The target is a SET domain-containing protein.

Target sequence: MYRPLPDGLTIKESNVQGLGLFATKDFDADIVLGIVHIQNKNFPHGYIRTALGAFYNHSEDPNCVNVKGFWHQLPVCYLKTIRTIKAGEELTAKYTLYKDFKE

Starting nanobody, numbered sequentially rather than by an antibody scheme: ELQLVESGGGLVQAGGSLTVSCAASGFIFRLFLMGWSRQAPGKERELVAGIDVLGNTNYADTVKGRFTISRDNAKNTLYLQMNSLKPEDTAMYYCAREGYIDRTLRTKTYWGQGTQVTVSG

Computed backbone of the complex, before any changes:
């Protein structure tokens, strides 16, 4: 069954930037919400962006994180919660945890 | 701060088994795809195995069926069980963490110091 967005998520006008991704139910921390892109060198920028991946906004104080993983042996990026999210909250990510890495 | 410390390498006879471990610190281990790579003298580093945040795995064809990657998120530890070892498995084995570095979703791999596995016979 195809769903454009995972259950419990919707698109609304953002207070941050344009449209944004919002919870319609509560989510616990540490929940994988779904795939935001699938790596594929034959597409612009080297990936196929999913519907989920098209609508979340960047924040310096996010409630979600992008994590690398596998889906049927394909490299993918998941969106994952990092704290409890209440219904009505906007979901945001900082594309990297760059400050936590040494160069 | 960020540290990946491999251990468990050594000398083993062909057909034998060995487990290598990677102790991780300085980051939230459960949020990262972790993996093992290896490099033999005079050769390029190659991916051996990876395991993501959901436990999904990927293996190089050369080790599939013989090696098993696993993780213990409570202990911040990554493992590689190597069975049916062959002389061509001789290499320095590196623990790897893969993560995104910026808004363009480019990735960076951080490596440990490695642990030597030598397969004789």
């Amino acid at each position: 069954m195809y769903r454009p967005l995972p259950d419990g998520l919707t698109i609304k006008e953002s207070n941050v930037q344009g449209l944004g991704l919002f919870a319609t139910k509560d989510f616990d921390a540490d929940i994988v919400l779904g795939i935001v892109h699938i790596q594929n060198k034959n597409f612009p920028h080297g990936y196929i962006r999913t519907a989920l991946g098209a609508f979340y906004n960047h924040s310096e104080d996010p409630n979600c994180v992008n994590v690398k993983g596998f889906w049927h042996q394909l490299p993918v990026c998941y969106l994952k919660t990092i704290r409890t999210i209440k219904a009505g909250e906007e979901l945001t990510a900082k594309y990297t945890l760059y400050k936590d890495f040494k160069e | 701060e960020l540290q990946l410390v491999e251990s468990g390498g050594g000398l083993v006879q062909a057909g034998g088994s060995l487990t290598v471990s990677c102790a991780a610190s300085g980051f939230i281990f459960r949020l990262f795809l972790m993996g093992w790579s290896r490099q033999a003298p005079g050769k390029e580093r190659e991916l051996v195995a990876g395991i993501d945040v959901l436990g999904n795995t990927n293996y190089a064809d050369t080790v599939k069926g013989r090696f098993t990657i696993s993780r213990d998120n409570a202990k911040n530890t990554l493992y590689l069980q190597m069975n049916s070892l062959k002389p061509e498995d001789t290499a320095m084995y590196y623990c790897a963490r893969e993560g995104y570095i910026d808004r363009t979703l480019r990735t960076k791999t951080y490596w440990g110091q490695g642990t030597q596995v030598t397969v004789s016979g």

All structures described here, and all gains or losses in binding, are computed rather than measured.

## Round 1: L105G

L105, in the binder's CDR3, rests against target H37. Removing its side chain with L105G is predicted to strengthen binding, and the substitution is kept. The glycine has no lasting contact, but the binder shifts, gaining hydrogen bonds from its D52 and N58 to target Y78 and Q73, respectively, while losing some packing. A smaller, more flexible residue may let it settle better.

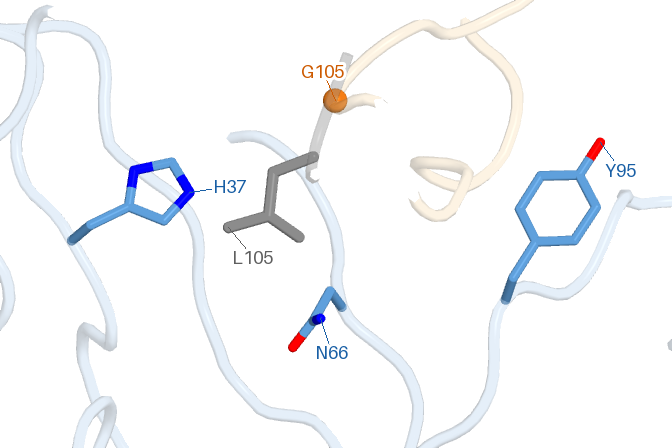
L105G beside target H37, N66 and Y95, with the old residue gray, the new one orange and the target's residues blue. These views use one predicted model apiece and draw its polar contacts as dashes; the text follows the consensus of the predictions, so the two can differ.

## Round 2: T107D

T107D puts a carboxylate where a CDR3 threonine touches target K68. It is expected to reduce affinity relative to the best design so far. No reliable pose emerges, so contacts cannot explain why a seemingly complementary charge does not help.

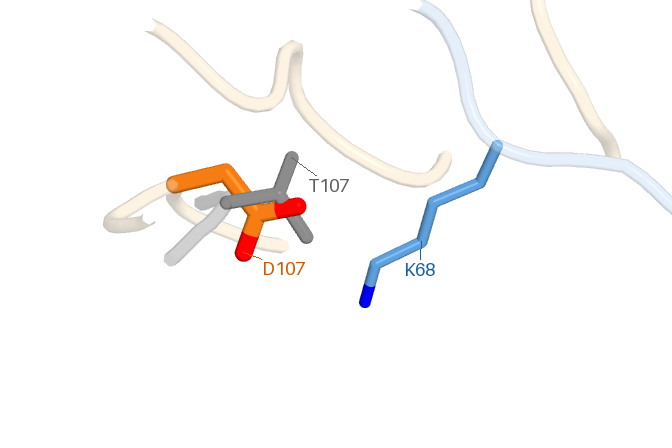
T107D, overlaid on the earlier pose, near target K68.

## Round 3: L31A/R97F/E98W

In CDR1, L31 lies against target D30; in CDR3, R97 has no steady partner and E98 grazes target K68. L31A/R97F/E98W is predicted to weaken binding greatly. The binder's placement becomes uncertain, and the effect of trimming the leucine cannot be separated from that of exchanging two charges for rings.

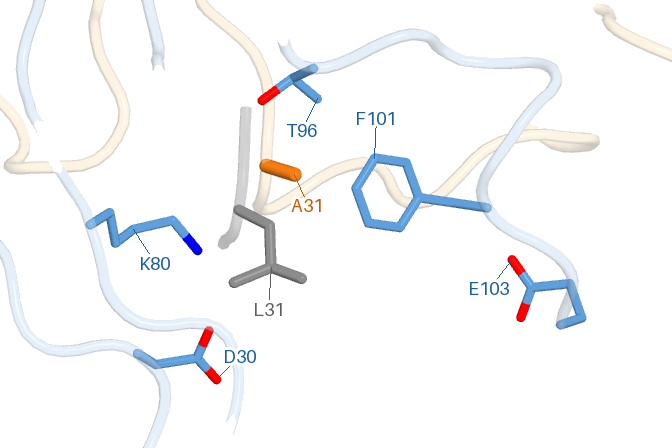
L31A with target residues including D30 and K80.

## Round 4: L33D

L33 of CDR1 sits against target K68 and F70. With L33D, a large reduction in affinity is expected. The model finds no dependable pose, possibly because aspartate is costly to desolvate beside a phenyl ring and the hydrocarbon stem of a lysine.

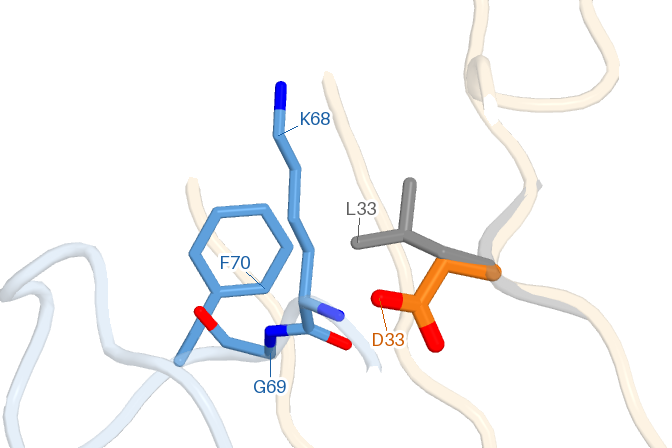
L33D, overlaid on the earlier pose, with target K68, G69 and F70.

## Round 5: Y59P

Y59, in CDR2, only brushes target Q73. Y59P is predicted to weaken binding. The binding geometry is unresolved, and with so little contact to lose, the likelier cause is proline's constraint on the binder's backbone.

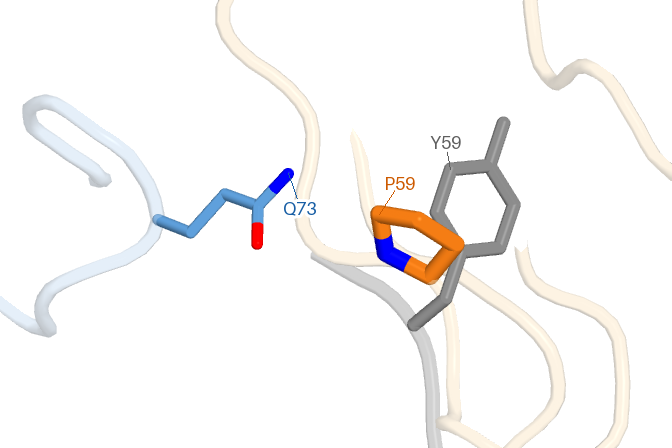
Y59P near target Q73.

## Round 6: Y100L

Y100L replaces a CDR3 tyrosine that contacts target V65, V67, Y98 and F101. Reduced affinity is expected. The variant cannot be placed with confidence; leucine is hydrophobic but may fit this patch less well than a flat ring.

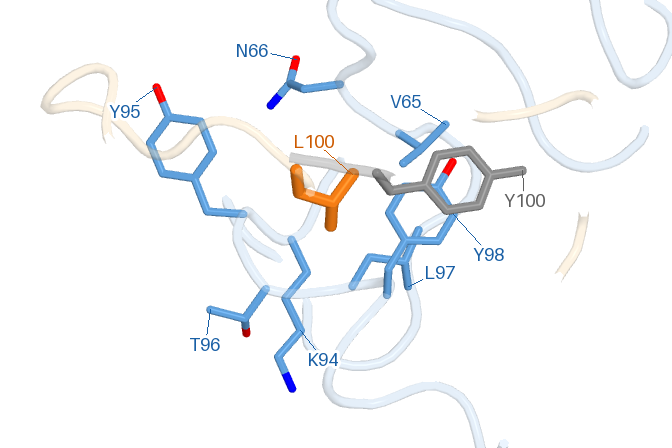
Y100L among target residues including V65, N66, L97 and Y98.

## Round 7: T57P

The backbone of CDR2 residue T57 forms a hydrogen bond with target Q73. The prediction for T57P is weaker binding. No clear pose results, but proline lacks an amide hydrogen and restricts the chain, either of which could disrupt that bond.

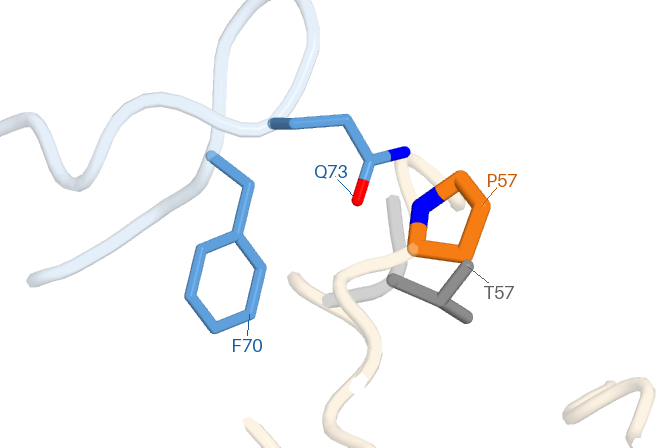
T57P with target F70 and Q73.

## Round 8: N58K/I101Y/T104D

N58 in CDR2 touches target F70 and hydrogen-bonds to the backbone of target Q73. In CDR3, I101 pairs backbones with target N66 and lies against target residues N66 to K68 and C77, while T104 has no stable contact. Together, N58K/I101Y/T104D is expected to enhance affinity, and all three join L105G.

Binder K58 and Y101 preserve most of the old contacts, and D104 just reaches target H37, Y47 and R49. Binder R103 gains packing against target R49 and Y56, plus a backbone hydrogen bond to that arginine. An acid near target R49 may help, but no substitution is tested alone.

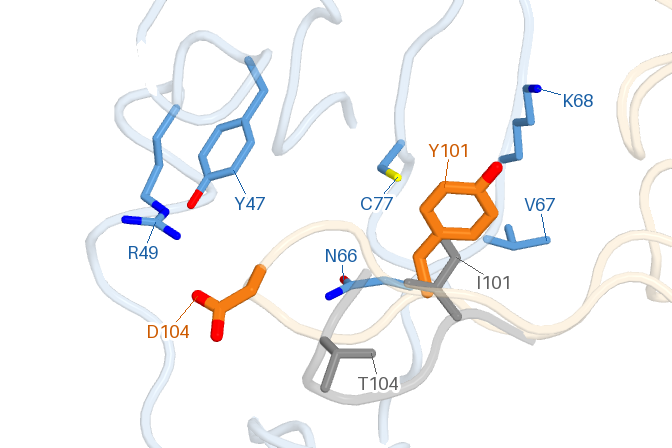
I101Y and T104D with target Y47, R49, N66, V67, K68 and C77.

## Round 9: D52W/Y100I/R103W

D52 in CDR2 hydrogen-bonds to target F70 and Y78. In CDR3, Y100 meets target V65 and Y98, and R103 engages target H37, R49, Y56 and Y95. D52W/Y100I/R103W is predicted to weaken binding sharply. No convincing pose remains, and any of these well-connected positions could be responsible.

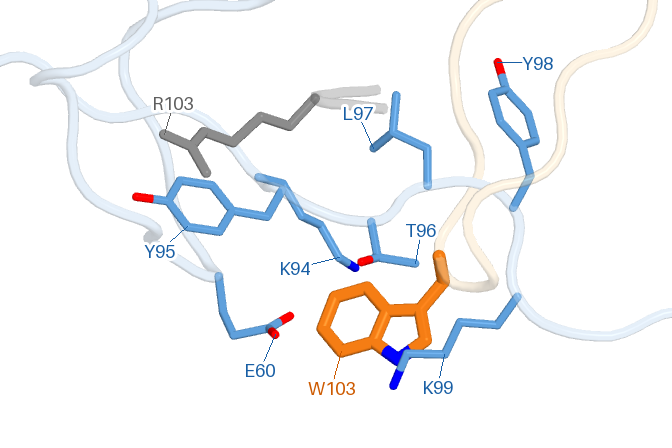
R103W, overlaid on the earlier pose, near target E60 and the stretch from K94 to K99.

## Round 10: Y100A

Binder Y100 packs against target V65, and its backbone hydrogen-bonds to target Y98. Y100A is expected to reduce affinity. Alanine touches target L97 and Y98 instead, and that hydrogen bond is lost. Since leucine also falls short, the tyrosine's shape or hydroxyl probably matters beyond simple hydrophobicity.

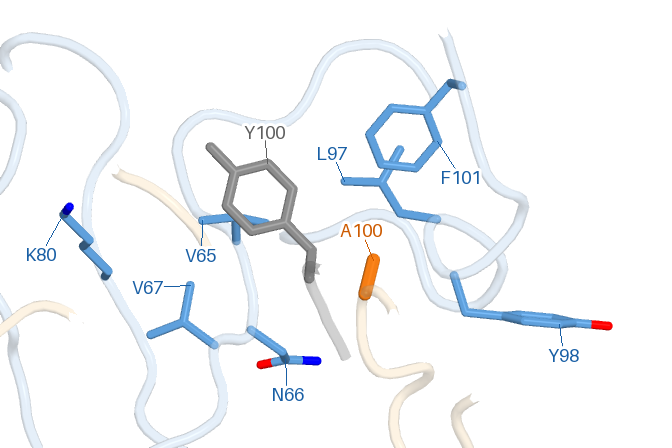
Y100A with target residues including V65, V67, L97 and Y98.

## Round 11: D102M

D102 in CDR3 lies against the target loop at T96 and L97. Much weaker binding is predicted for D102M. The pose shifts, with methionine meeting target V36, H37, Y56 and N66, and hydrogen bonds to target Y78 and K80 disappear. The longer, nonpolar side chain may find new partners at the expense of the overall fit.

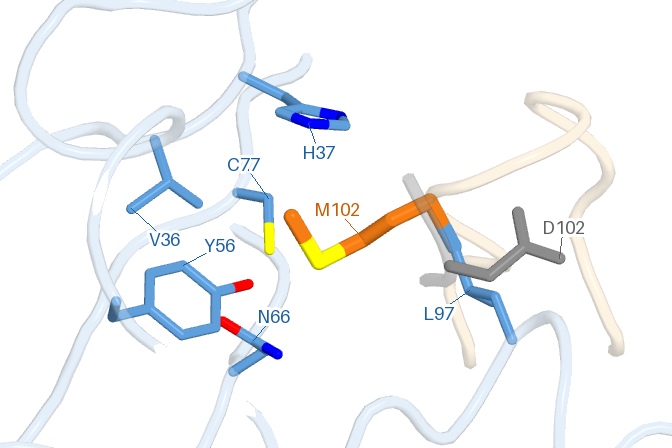
D102M, with the old binder overlaid on the new pose, near target V36, H37, Y56, N66 and L97.

## Round 12: L33F

L33F enlarges the CDR1 leucine that now contacts target K68, G69 and F70. It is predicted to strengthen binding and becomes part of the best design so far. The ring lies against target K68 and F70, while salt bridges form from binder E98 to target K68 and from binder D104 to target R49. Taken with L33D, this suggests a site that rewards broad nonpolar contact.

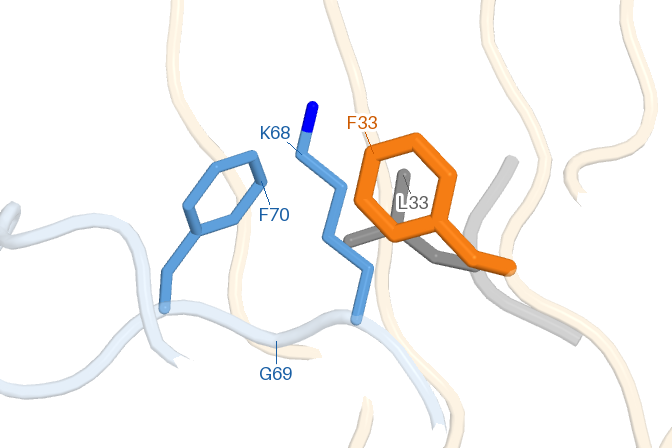
L33F beside target K68, G69 and F70.

## Round 13: D52F

Binder D52 sits against target G69 and hydrogen-bonds to the backbone of target F70. D52F is expected to reduce affinity substantially. The complex has no well-defined pose. Phenylalanine cannot accept that hydrogen bond and is probably too bulky so near the target backbone, which would also fit the earlier variant containing D52W.

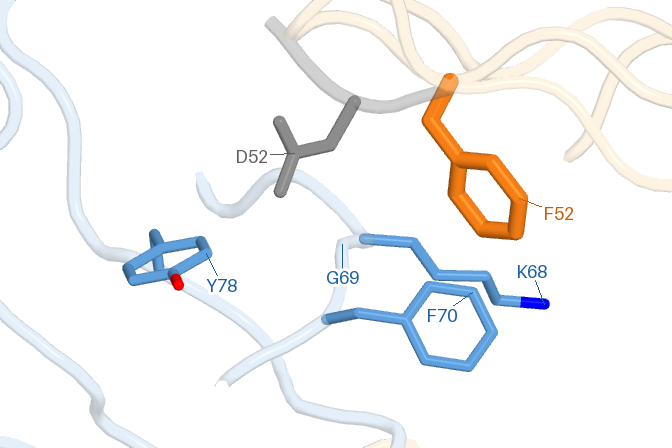
D52F with target K68, G69, F70 and Y78.

## Round 14: L54F/E98Y

L54 in CDR2 nestles against target V32 and Y78, and E98 in CDR3 pairs with target K68. L54F/E98Y is predicted to weaken binding markedly. The binder is no longer reliably placed; crowding around the new phenylalanine, loss of the salt bridge, or both could account for this.

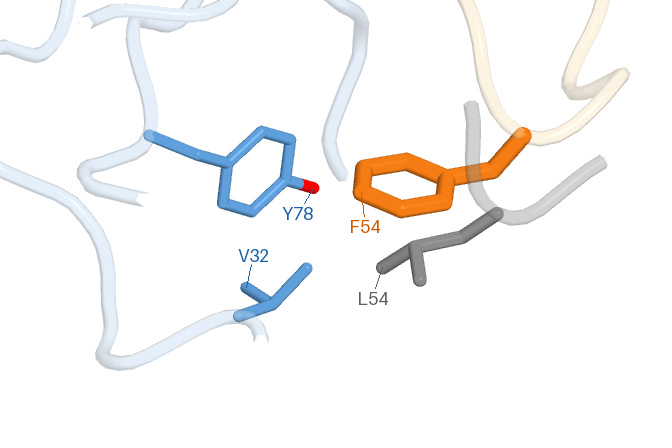
L54F near target V32 and Y78.

## Round 15: Y101H

Y101 in CDR3 shares a backbone hydrogen bond with target N66 and covers target N66, K68 and C77. For Y101H, affinity is expected to be greatly reduced. Histidine retains these contacts, although binder L31 loses its backbone hydrogen bond to target K80. A smaller, more polar ring may suit the patch less, but the contacts do not explain so large an effect.

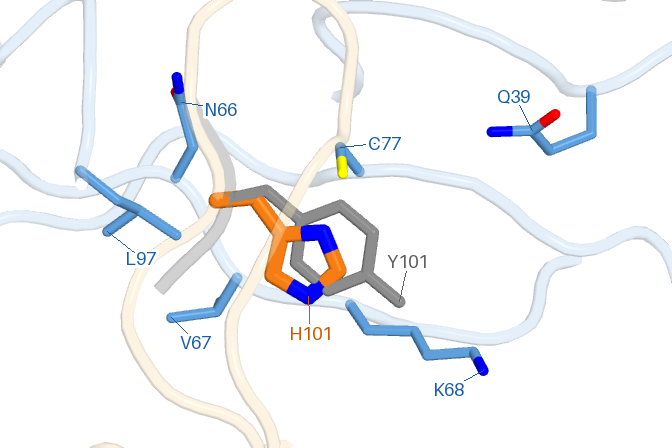
Y101H among target residues including N66, V67, K68 and C77.

## Round 16: I28T/L31Y

In CDR1, I28 skims target E103, while L31 touches target D30 and hydrogen-bonds through its backbone to target K80. I28T/L31Y is predicted to strengthen binding, and both substitutions are kept. Binder T28 has no persistent contact, and Y31 keeps the leucine's partners. Binder E98 gains packing against target K68, but the salt bridge to target R49 is lost. These contacts offer no clear cause, and neither substitution can be credited alone.

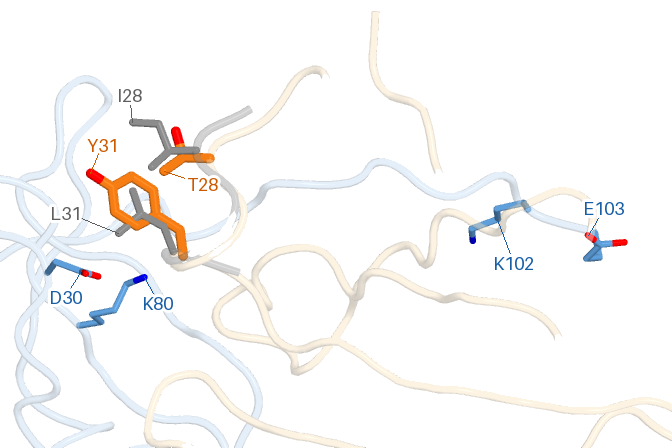
I28T/L31Y with target D30, K80, K102 and E103.

## The resulting design

The best design overall carries I28T/L31Y/L33F/N58K/I101Y/T104D/L105G and is predicted to bind much more strongly than the starting nanobody.

Final sequence: ELQLVESGGGLVQAGGSLTVSCAASGFTFRYFFMGWSRQAPGKERELVAGIDVLGNTKYADTVKGRFTISRDNAKNTLYLQMNSLKPEDTAMYYCAREGYYDRDGRTKTYWGQGTQVTVSG

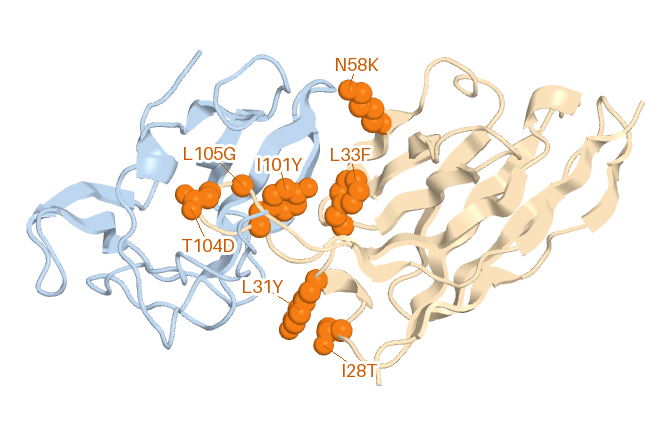
The final complex, with the target pale blue, the binder pale orange and side chains that differ from the start as orange spheres.

The predictions favor a binder that covers the target strand from V65 to F70 with aromatic side chains: phenylalanine at binder position 33 and tyrosines at 100 and 101. They also favor short acidic residues at binder position 52, which hydrogen-bonds to the backbone of target F70, and at 102, beside target T96 and L97. Glycine is preferred to leucine at binder position 105.

Other modelled contacts appear worth preserving, although their individual contributions are untested. These are the salt bridges from binder R30 and E98 to target D30 and K68, respectively, the fit of binder L54 against target V32 and Y78, and the backbone hydrogen bonds of binder R103.

The predictions argue against proline at binder positions 57 and 59, aspartate at 33 or 107, a bulky ring at 52, methionine at 102, and smaller replacements for the two CDR3 tyrosines. On this surface, shape and backbone hydrogen bonding seem to be better guides than simply adding bulk or an opposite charge.